# Reading a nanobody interface on a Rhodococcus protein

The target is a TIGR03086 family metal-binding protein from an unclassified Rhodococcus, and the sequence used here may be just one domain of it. The site combines helical surface, rich in acidic side chains, with neighbouring loops, one of which runs through a pair of prolines. The binder is a 112-residue nanobody.

Target sequence: MTAPEQIDPRPIYRGATDWVTTLLRAVREDQHTLSTPCDEFDVLELSSHLVGTGGRIIAIAELGSPDSVSPISPDHDADTYARLADRAQQAWADDALLDKSIAGPWGESTGRFALWAYTNEALVHGWDLAVAIGQP

Starting nanobody: EVQLVESGGGLVQAGGSLRLSCVASGIGSGMPKAAWYRQPPGNERDWVATISRTSIYYADSVKGRFTVSRDNAKNTLYLQMNSLEPEDTATYYCWDLSNRIWGQGTLVTVSS

Folding the sequences together gives this model.
């Protein structure tokens, strides 16, 4: 068994973002002010954060850094998120990106590590959203 | 109806400072979750800064030079821009997350 950082995260990221897309599609506008398990975010803010992280992972692939993309997007809708998820698969299609050295707030790491970190963001915040809107 | 109006733009020399304002009308609670964006001539809109209830975030290109603040009693968001450079030339827009509305923009031109 290889370490998690050597396993290809791209199929897992696809699965996570597909799930988050279904959650975002289920959000009703009258739920936007509901609290979430994440103290920082109500439902609208959490949805905007998910879209923001969806764009930031693309910026890492294309620009080497997420820093030009807000962690809280003006967009919060499922269609935007799904388009970003599809774009991310295209942006990360080059296997060499997984092994490329990326500097981040945690120090030097790889594109593989970054994509795993963003997969974890999608799963954890997907759970926060599901709880807040009453979805499984 | 909620409206956002930016002001304070203009022509300034490199190294100078400007303070932008974004006044919200039609709301009673201020702008607890808001952002500044900018659109350089002929380019796509770039993120500048975001303010939430608990945190303030800045794009790397403006960190240390720009400061966001707000005055909830006046329903006003501010962007203090110091050490301006020609690449800061853009139309600056405010965004209110809760109402999902943009302002009309204010032009900032930084000359060398």
């Amino acid at each position: 068994m290889t370490a998690p950082e050597q396993i290809d995260p791209r199929p897992i990221y696809r699965g996570a973002t597909d799930w988050v897309t279904t959650l975002l599609r289920a959000v009703r506008e009258d739920q936007h002010t509901l609290s979430t398990p994440c103290d920082e975010f109500d439902v609208l803010e959490l949805s905007s954060h998910l879209v923001g992280t969806g764009g930031r992972i693309i910026a890492i692939a294309e620009l080497g850094s997420p820093d030009s993309v807000s962690p809280i997007s003006p967009d919060h809708d499922a269609d935007t998120y799904a388009r970003l998820a599809d774009r991310a698969q295209q942006a990360w299609a080059d296997d060499a990106l997984l092994d490329k050295s990326i500097a981040g707030p945690w120090g030097e790491s790889t594109g593989r590590f970054a994509l795993w970190a963003y997969t974890n963001e999608a799963l954890v915040h997907g759970w926060d959203l599901a709880v807040a809107i009453g979805q499984p | 109806e909620v409206q956002l109006v930016e002001s304070g733009g203009g022509l300034v020399q490199a190294g100078g400072s400007l303070r932008l304002s974004c006044v919200a009308s039609g709301i009673g609670s201020g702008m607890p979750k808001a952002a500044w964006y900018r659109q350089p001539p002929g380019n796509e809109r770039d993120w500048v800064a975001t303010i939430s209830r608990t945190s303030i975030y800045y794009a790397d290109s403006v960190k240390g030079r720009f400061t966001v603040s707000r005055d909830n009693a006046k329903n006003t968001l501010y962007l203090q821009m110091n050490s301006l450079e020609p690449e800061d030339t853009a139309t600056y827009y405010c965004w209110d997350l809760s109402n999902r509305i943009w302002g009309q923009g204010t032009l900032v031109t930084v000359s060398s």

Residues are numbered sequentially along each chain, so nanobody positions do not follow a standard antibody scheme. Every structure and binding change here is a computational prediction, not an experimental observation.

In the starting model, the nanobody's W47, T50 and Y57 meet the target loop from V69 to P71, while its Y37, W95 and W102 gather around the target's P74. K33 in CDR1 forms salt bridges with the target's D42 and E45. In CDR3, L97 rests on the target's L44, E45 and S48, and R100 reaches its E29 and H76.

Each candidate makes replacements in the parent sequence, meaning the best nanobody so far, and is compared with it.

## CDR3 near H76, and CDR2 along the target loops

R100->N is predicted to impair binding severely. The CDR3 arginine forms a salt bridge with the target's E29, and it both packs against and hydrogen-bonds to H76. Asparagine keeps no stable contact, probably because it is too short to span the gap. Elsewhere, the nanobody's W95 picks up the target's S73, while K33 loses its bridge to D42. The parent sequence stays.

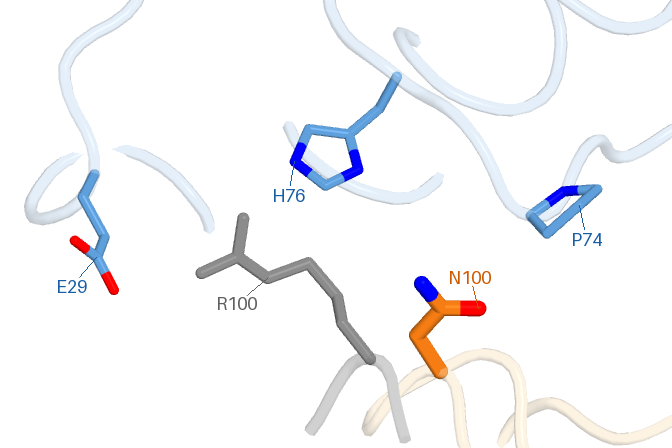
R100->N beside the target's E29, P74 and H76, with the old side chain in gray, the new one in orange and target residues in blue. In every panel, a dashed line is a polar contact in that particular model; the text counts only contacts that most of the models share.

S55->T leaves predicted binding about the same. This CDR2 serine only grazes the target's E40, and so does threonine. The extra methyl group seems to have little to work with at the rim of the interface, and the replacement is not kept.

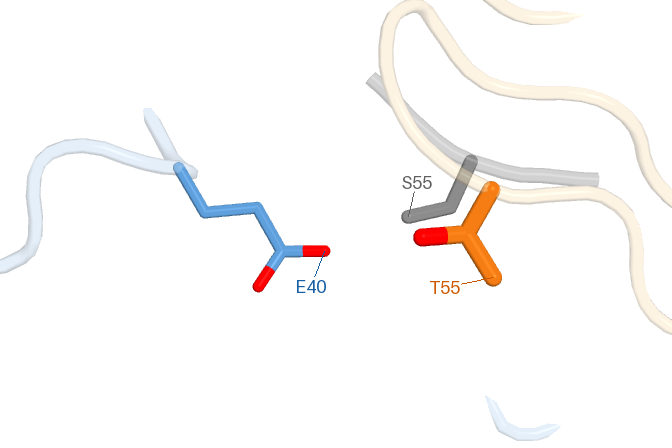
S55->T near the target's E40.

The candidate with Y57->G comes out far behind in the prediction. The CDR2 tyrosine lies against the target's P71, a favorable pairing of an aromatic face with a proline ring. Glycine has no side chain to offer and can also loosen the backbone. The nanobody's T50 loses its hydrogen bond to the target's S70, and K33 its bridge to D42, suggesting that the tyrosine helps seat its neighbours too.

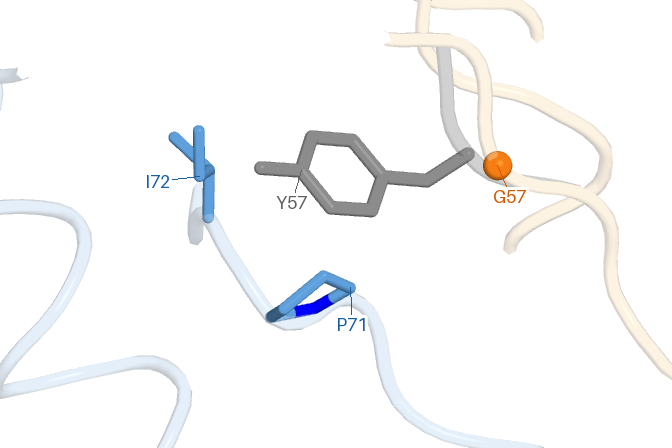
Y57->G with the target's P71 and I72.

Together, T54->S/R100->N are predicted to diminish binding sharply. At CDR2 position 54, serine brushes the target's E40 much as threonine does. N100 only skims the target's L44, P74 and H76, without the arginine's salt bridge or hydrogen bond. The nanobody's K33 gives up D42 and bonds to the E40 backbone, and W95 and L97 gain some loop packing. Since R100->N does similar damage alone, it is the likely cause.

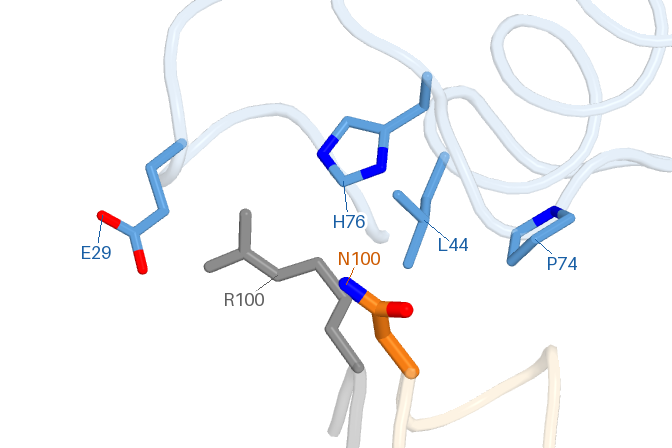
R100->N, from the T54->S/R100->N candidate, with the target's E29, L44, P74 and H76.

Y57->L/R100->Y is predicted to impair binding. Leucine still packs on the target's P71, though without a flat aromatic face. Y100 gives up the E29 salt bridge but lies against the target's L44, P74 and H76, hydrogen-bonding to H76 and to the backbone of P74 and D75. The nanobody's K33 again trades D42 for the E40 backbone. These plentiful contacts do not explain the setback, and this candidate alone cannot assign it to either replacement.

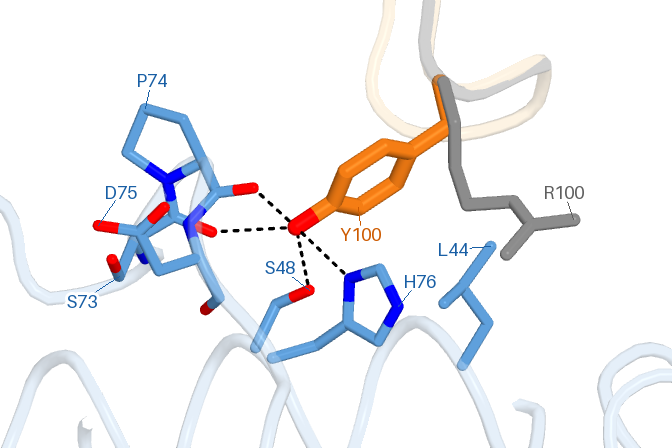
R100->Y, with the old binder laid onto the new pose, among the target's L44, S48, S73, P74, D75 and H76.

With S55->A/S98->T, the prediction is essentially unchanged. Alanine drops the faint contact between position 55 and the target's E40, and in CDR3 threonine touches the target's L44 as lightly as serine does. Neither serine appears to carry much of the interface, and the parent sequence is retained.

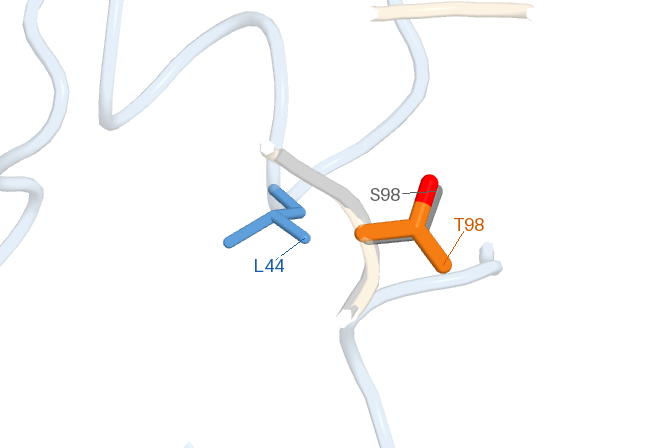
S98->T, from the S55->A/S98->T candidate, near the target's L44.

R100->Y by itself comes out level in the prediction. The arginine's bridge to the target's E29 disappears, but tyrosine packs on P74 and H76 and hydrogen-bonds to the P74 backbone. Position 100 therefore seems to need a side chain large enough to engage this patch, with or without a charge. The result also points to Y57->L as the likelier liability in the earlier pair. With no gain, R100 stays.

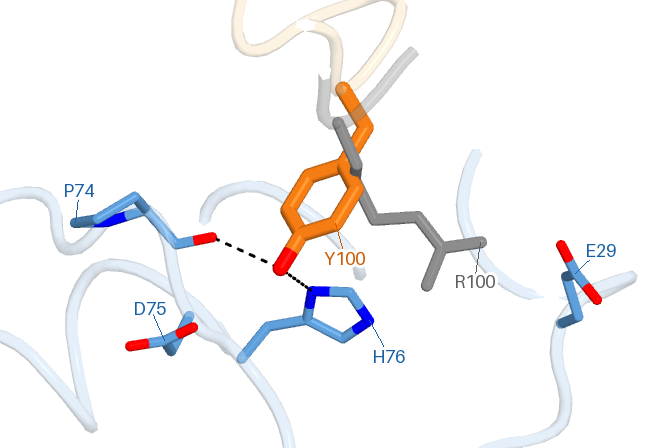
R100->Y with the target's E29, P74, D75 and H76.

## The surface between E40, E45 and I72

T54->L/L97->M makes no appreciable difference to predicted binding. L54 packs on the target's E40, which threonine only grazes, and the nanobody's Y57 gains a hydrogen bond to the same glutamate. M97 keeps the target's E45 but exchanges L44 and S48 for I72. Flexible and uncharged, methionine seems able to find an alternative fit, although opposing effects of the two replacements could also cancel. Neither is carried forward.

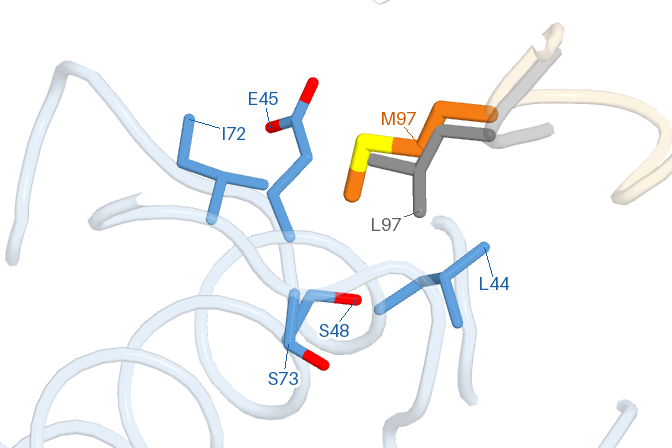
L97->M, from the T54->L/L97->M candidate, among the target's L44, E45, S48, I72 and S73.

S52->T is predicted to improve binding. The CDR2 serine has no stable contact, whereas threonine lightly touches the target's E40 and I72. Around it, the nanobody's L97 now packs on I72, D60 hydrogen-bonds to the target's S65, and K33 swaps its D42 bridge for the E40 backbone. Threonine's own contacts are slight, so its branched side chain may act by settling the local fit. Evidently the bridge from K33 to D42 is dispensable. This candidate becomes the parent sequence.

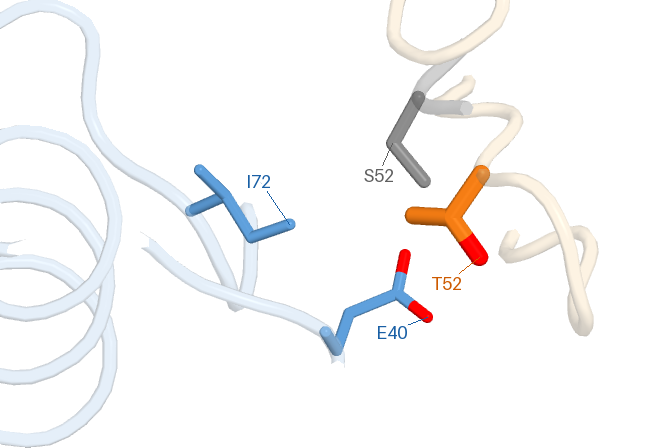
S52->T with the target's E40 and I72.

L97->K falls far behind in the prediction. In the current parent, this leucine packs on the target's E45 and I72. Lysine keeps E45 and hydrogen-bonds to S48 and the S73 backbone, but it loses I72 and forms no salt bridge. A plausible reading is that its charge is partly shielded from water without a proper partner. An acidic neighbour does not automatically make a good home for lysine, and L97 stays.

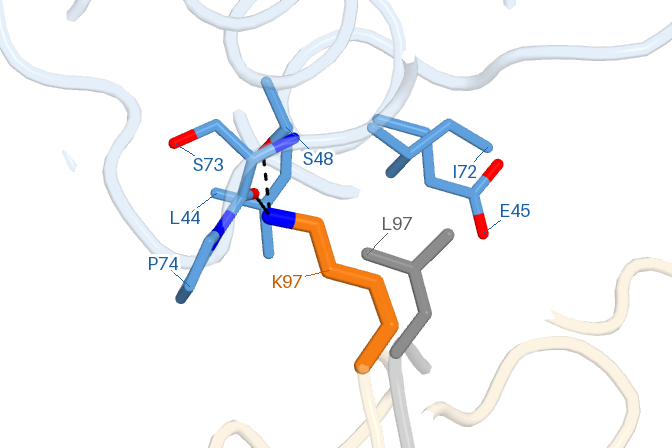
L97->K among the target's L44, E45, S48, I72, S73 and P74.

The pair R53->K/S98->R is predicted to boost binding. Beforehand, R53 in CDR2 grazes the target's E40, and S98 in CDR3 grazes E45. Neither new side chain holds a stable contact in this model, so direct contacts do not explain the gain. Added positive charge near an acidic surface may help, but neither replacement is tested alone. Both join T52 in the parent sequence.

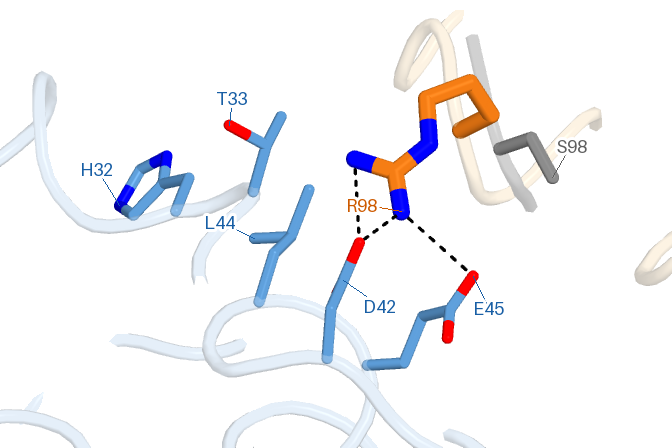
S98->R, from the R53->K/S98->R candidate, with the target's H32, T33, D42, L44 and E45.

K33->I comes out ahead in the prediction. The CDR1 lysine packs on the target's F41 and E45, forms a salt bridge with E45 and hydrogen-bonds to the E40 backbone. Isoleucine gives up those polar interactions, keeps the packing and adds I72. Meanwhile the nanobody's K53 takes up a salt bridge with E45, L97 moves from I72 back to L44 and S48, and D60 lets go of S65.

The inferred benefit is a better division of labour: a nonpolar side chain sits between the target's F41 and I72, while another lysine pairs with the acid. I33 is carried forward.

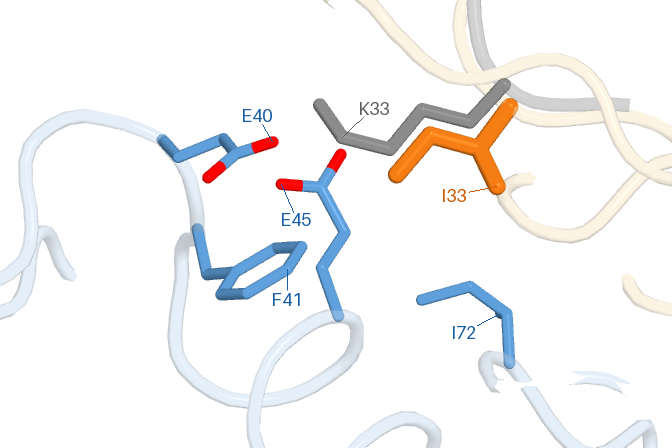
K33->I with the target's E40, F41, E45 and I72.

## CDR3 between the helix and the proline loop

T54->Q/W95->F is predicted to diminish binding. In this parent, T54 hydrogen-bonds to the target's E40, whereas glutamine only packs against it. W95 spans the target's I72, S73 and P74, but the smaller phenylalanine reaches only P74. The nanobody's T52 and R100 gain hydrogen bonds, yet I33 loses I72, L97 loses L44, and K63 loses a salt bridge to the target's D67. Thinner packing is a reasonable explanation, though either replacement could be responsible. Both are dropped.

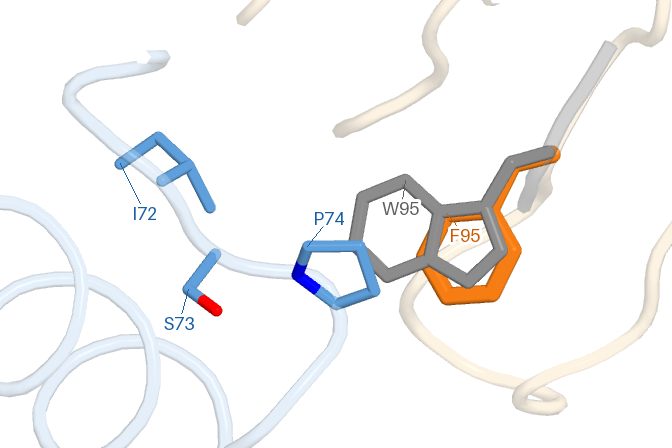
W95->F, from the T54->Q/W95->F candidate, with the target's I72, S73 and P74.

For L97->N, predicted binding holds roughly steady. Leucine's packing on the target's L44, E45 and S48 gives way to a hydrogen bond with S48. A compact, neutral polar group can apparently stand in here, so hydrophobicity is not a strict requirement. The parent sequence keeps its leucine.

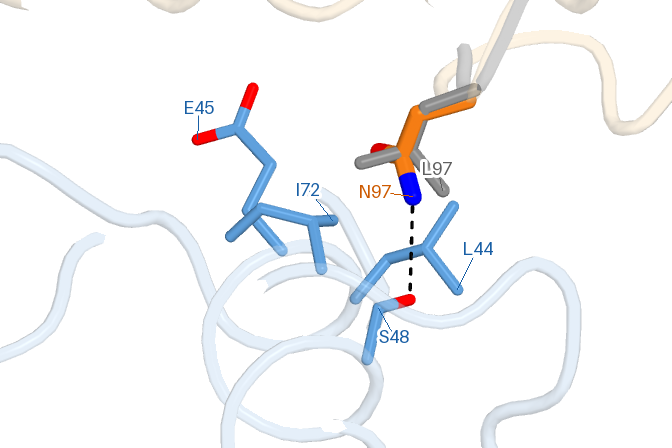
L97->N among the target's L44, E45, S48 and I72.

L97->F comes out behind in the prediction. Phenylalanine leaves the target's L44, E45 and S48 to pack on I72 and S73, and the nanobody's W95 loses those same partners. K53 also loses its bridge to E45, although it and T52 make new contacts with E40. The rigid ring seems to compete with the tryptophan for space, and it is not adopted.

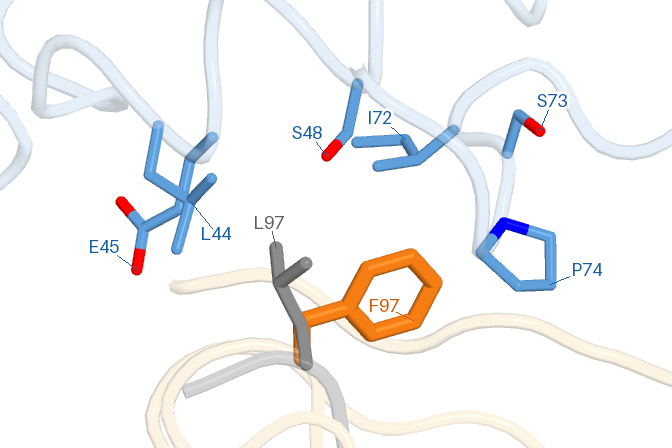
L97->F among the target's L44, E45, S48, I72, S73 and P74.

## The assembled interface

The best design overall carries K33->I/S52->T/R53->K/S98->R. It comes out far ahead of the starting nanobody in the prediction, with a confidently modelled interface.

Final nanobody: EVQLVESGGGLVQAGGSLRLSCVASGIGSGMPIAAWYRQPPGNERDWVATITKTSIYYADSVKGRFTVSRDNAKNTLYLQMNSLEPEDTATYYCWDLRNRIWGQGTLVTVSS

In this model, the nanobody's R98 forms salt bridges with the target's D42 and E45, the acids that K33 engages at the start. K53 also pairs with E45 and hydrogen-bonds to the E40 backbone.

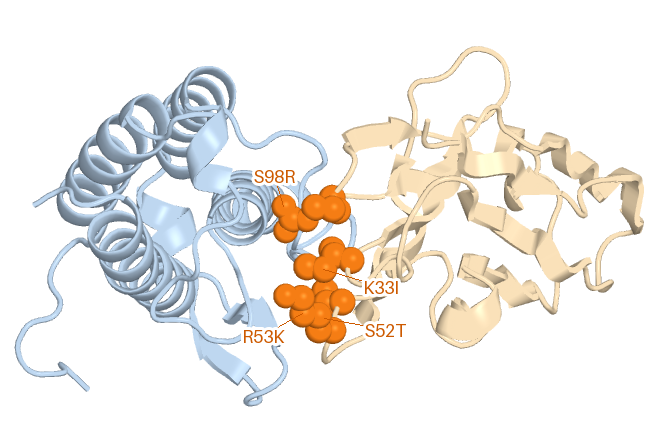
The final complex, with the target in pale blue, the nanobody in pale orange and side chains that differ from the start as orange spheres.

## What this target wants from a binder

The predictions favor aromatic cover for the target's proline loop: nanobody Y57 on P71, and probably W95 across I72 to P74. W47, Y37 and W102 add to this cover, and T50 bonds to the target's S70, though these positions are untested.

Near the target's F41 and I72, the models prefer nonpolar isoleucine to lysine at nanobody position 33, and threonine to serine at 52. They favor K53 and R98 as a pair facing the acidic patch, with T54 bonding to the target's E40. Position 100 does best with reach, from either arginine or tyrosine. Position 97 suits an uncharged side chain of moderate size, while 55 tolerates the small residues tried.

The predictions argue against stripping away the ring at 57, shortening 100 to asparagine, or placing lysine or phenylalanine at 97.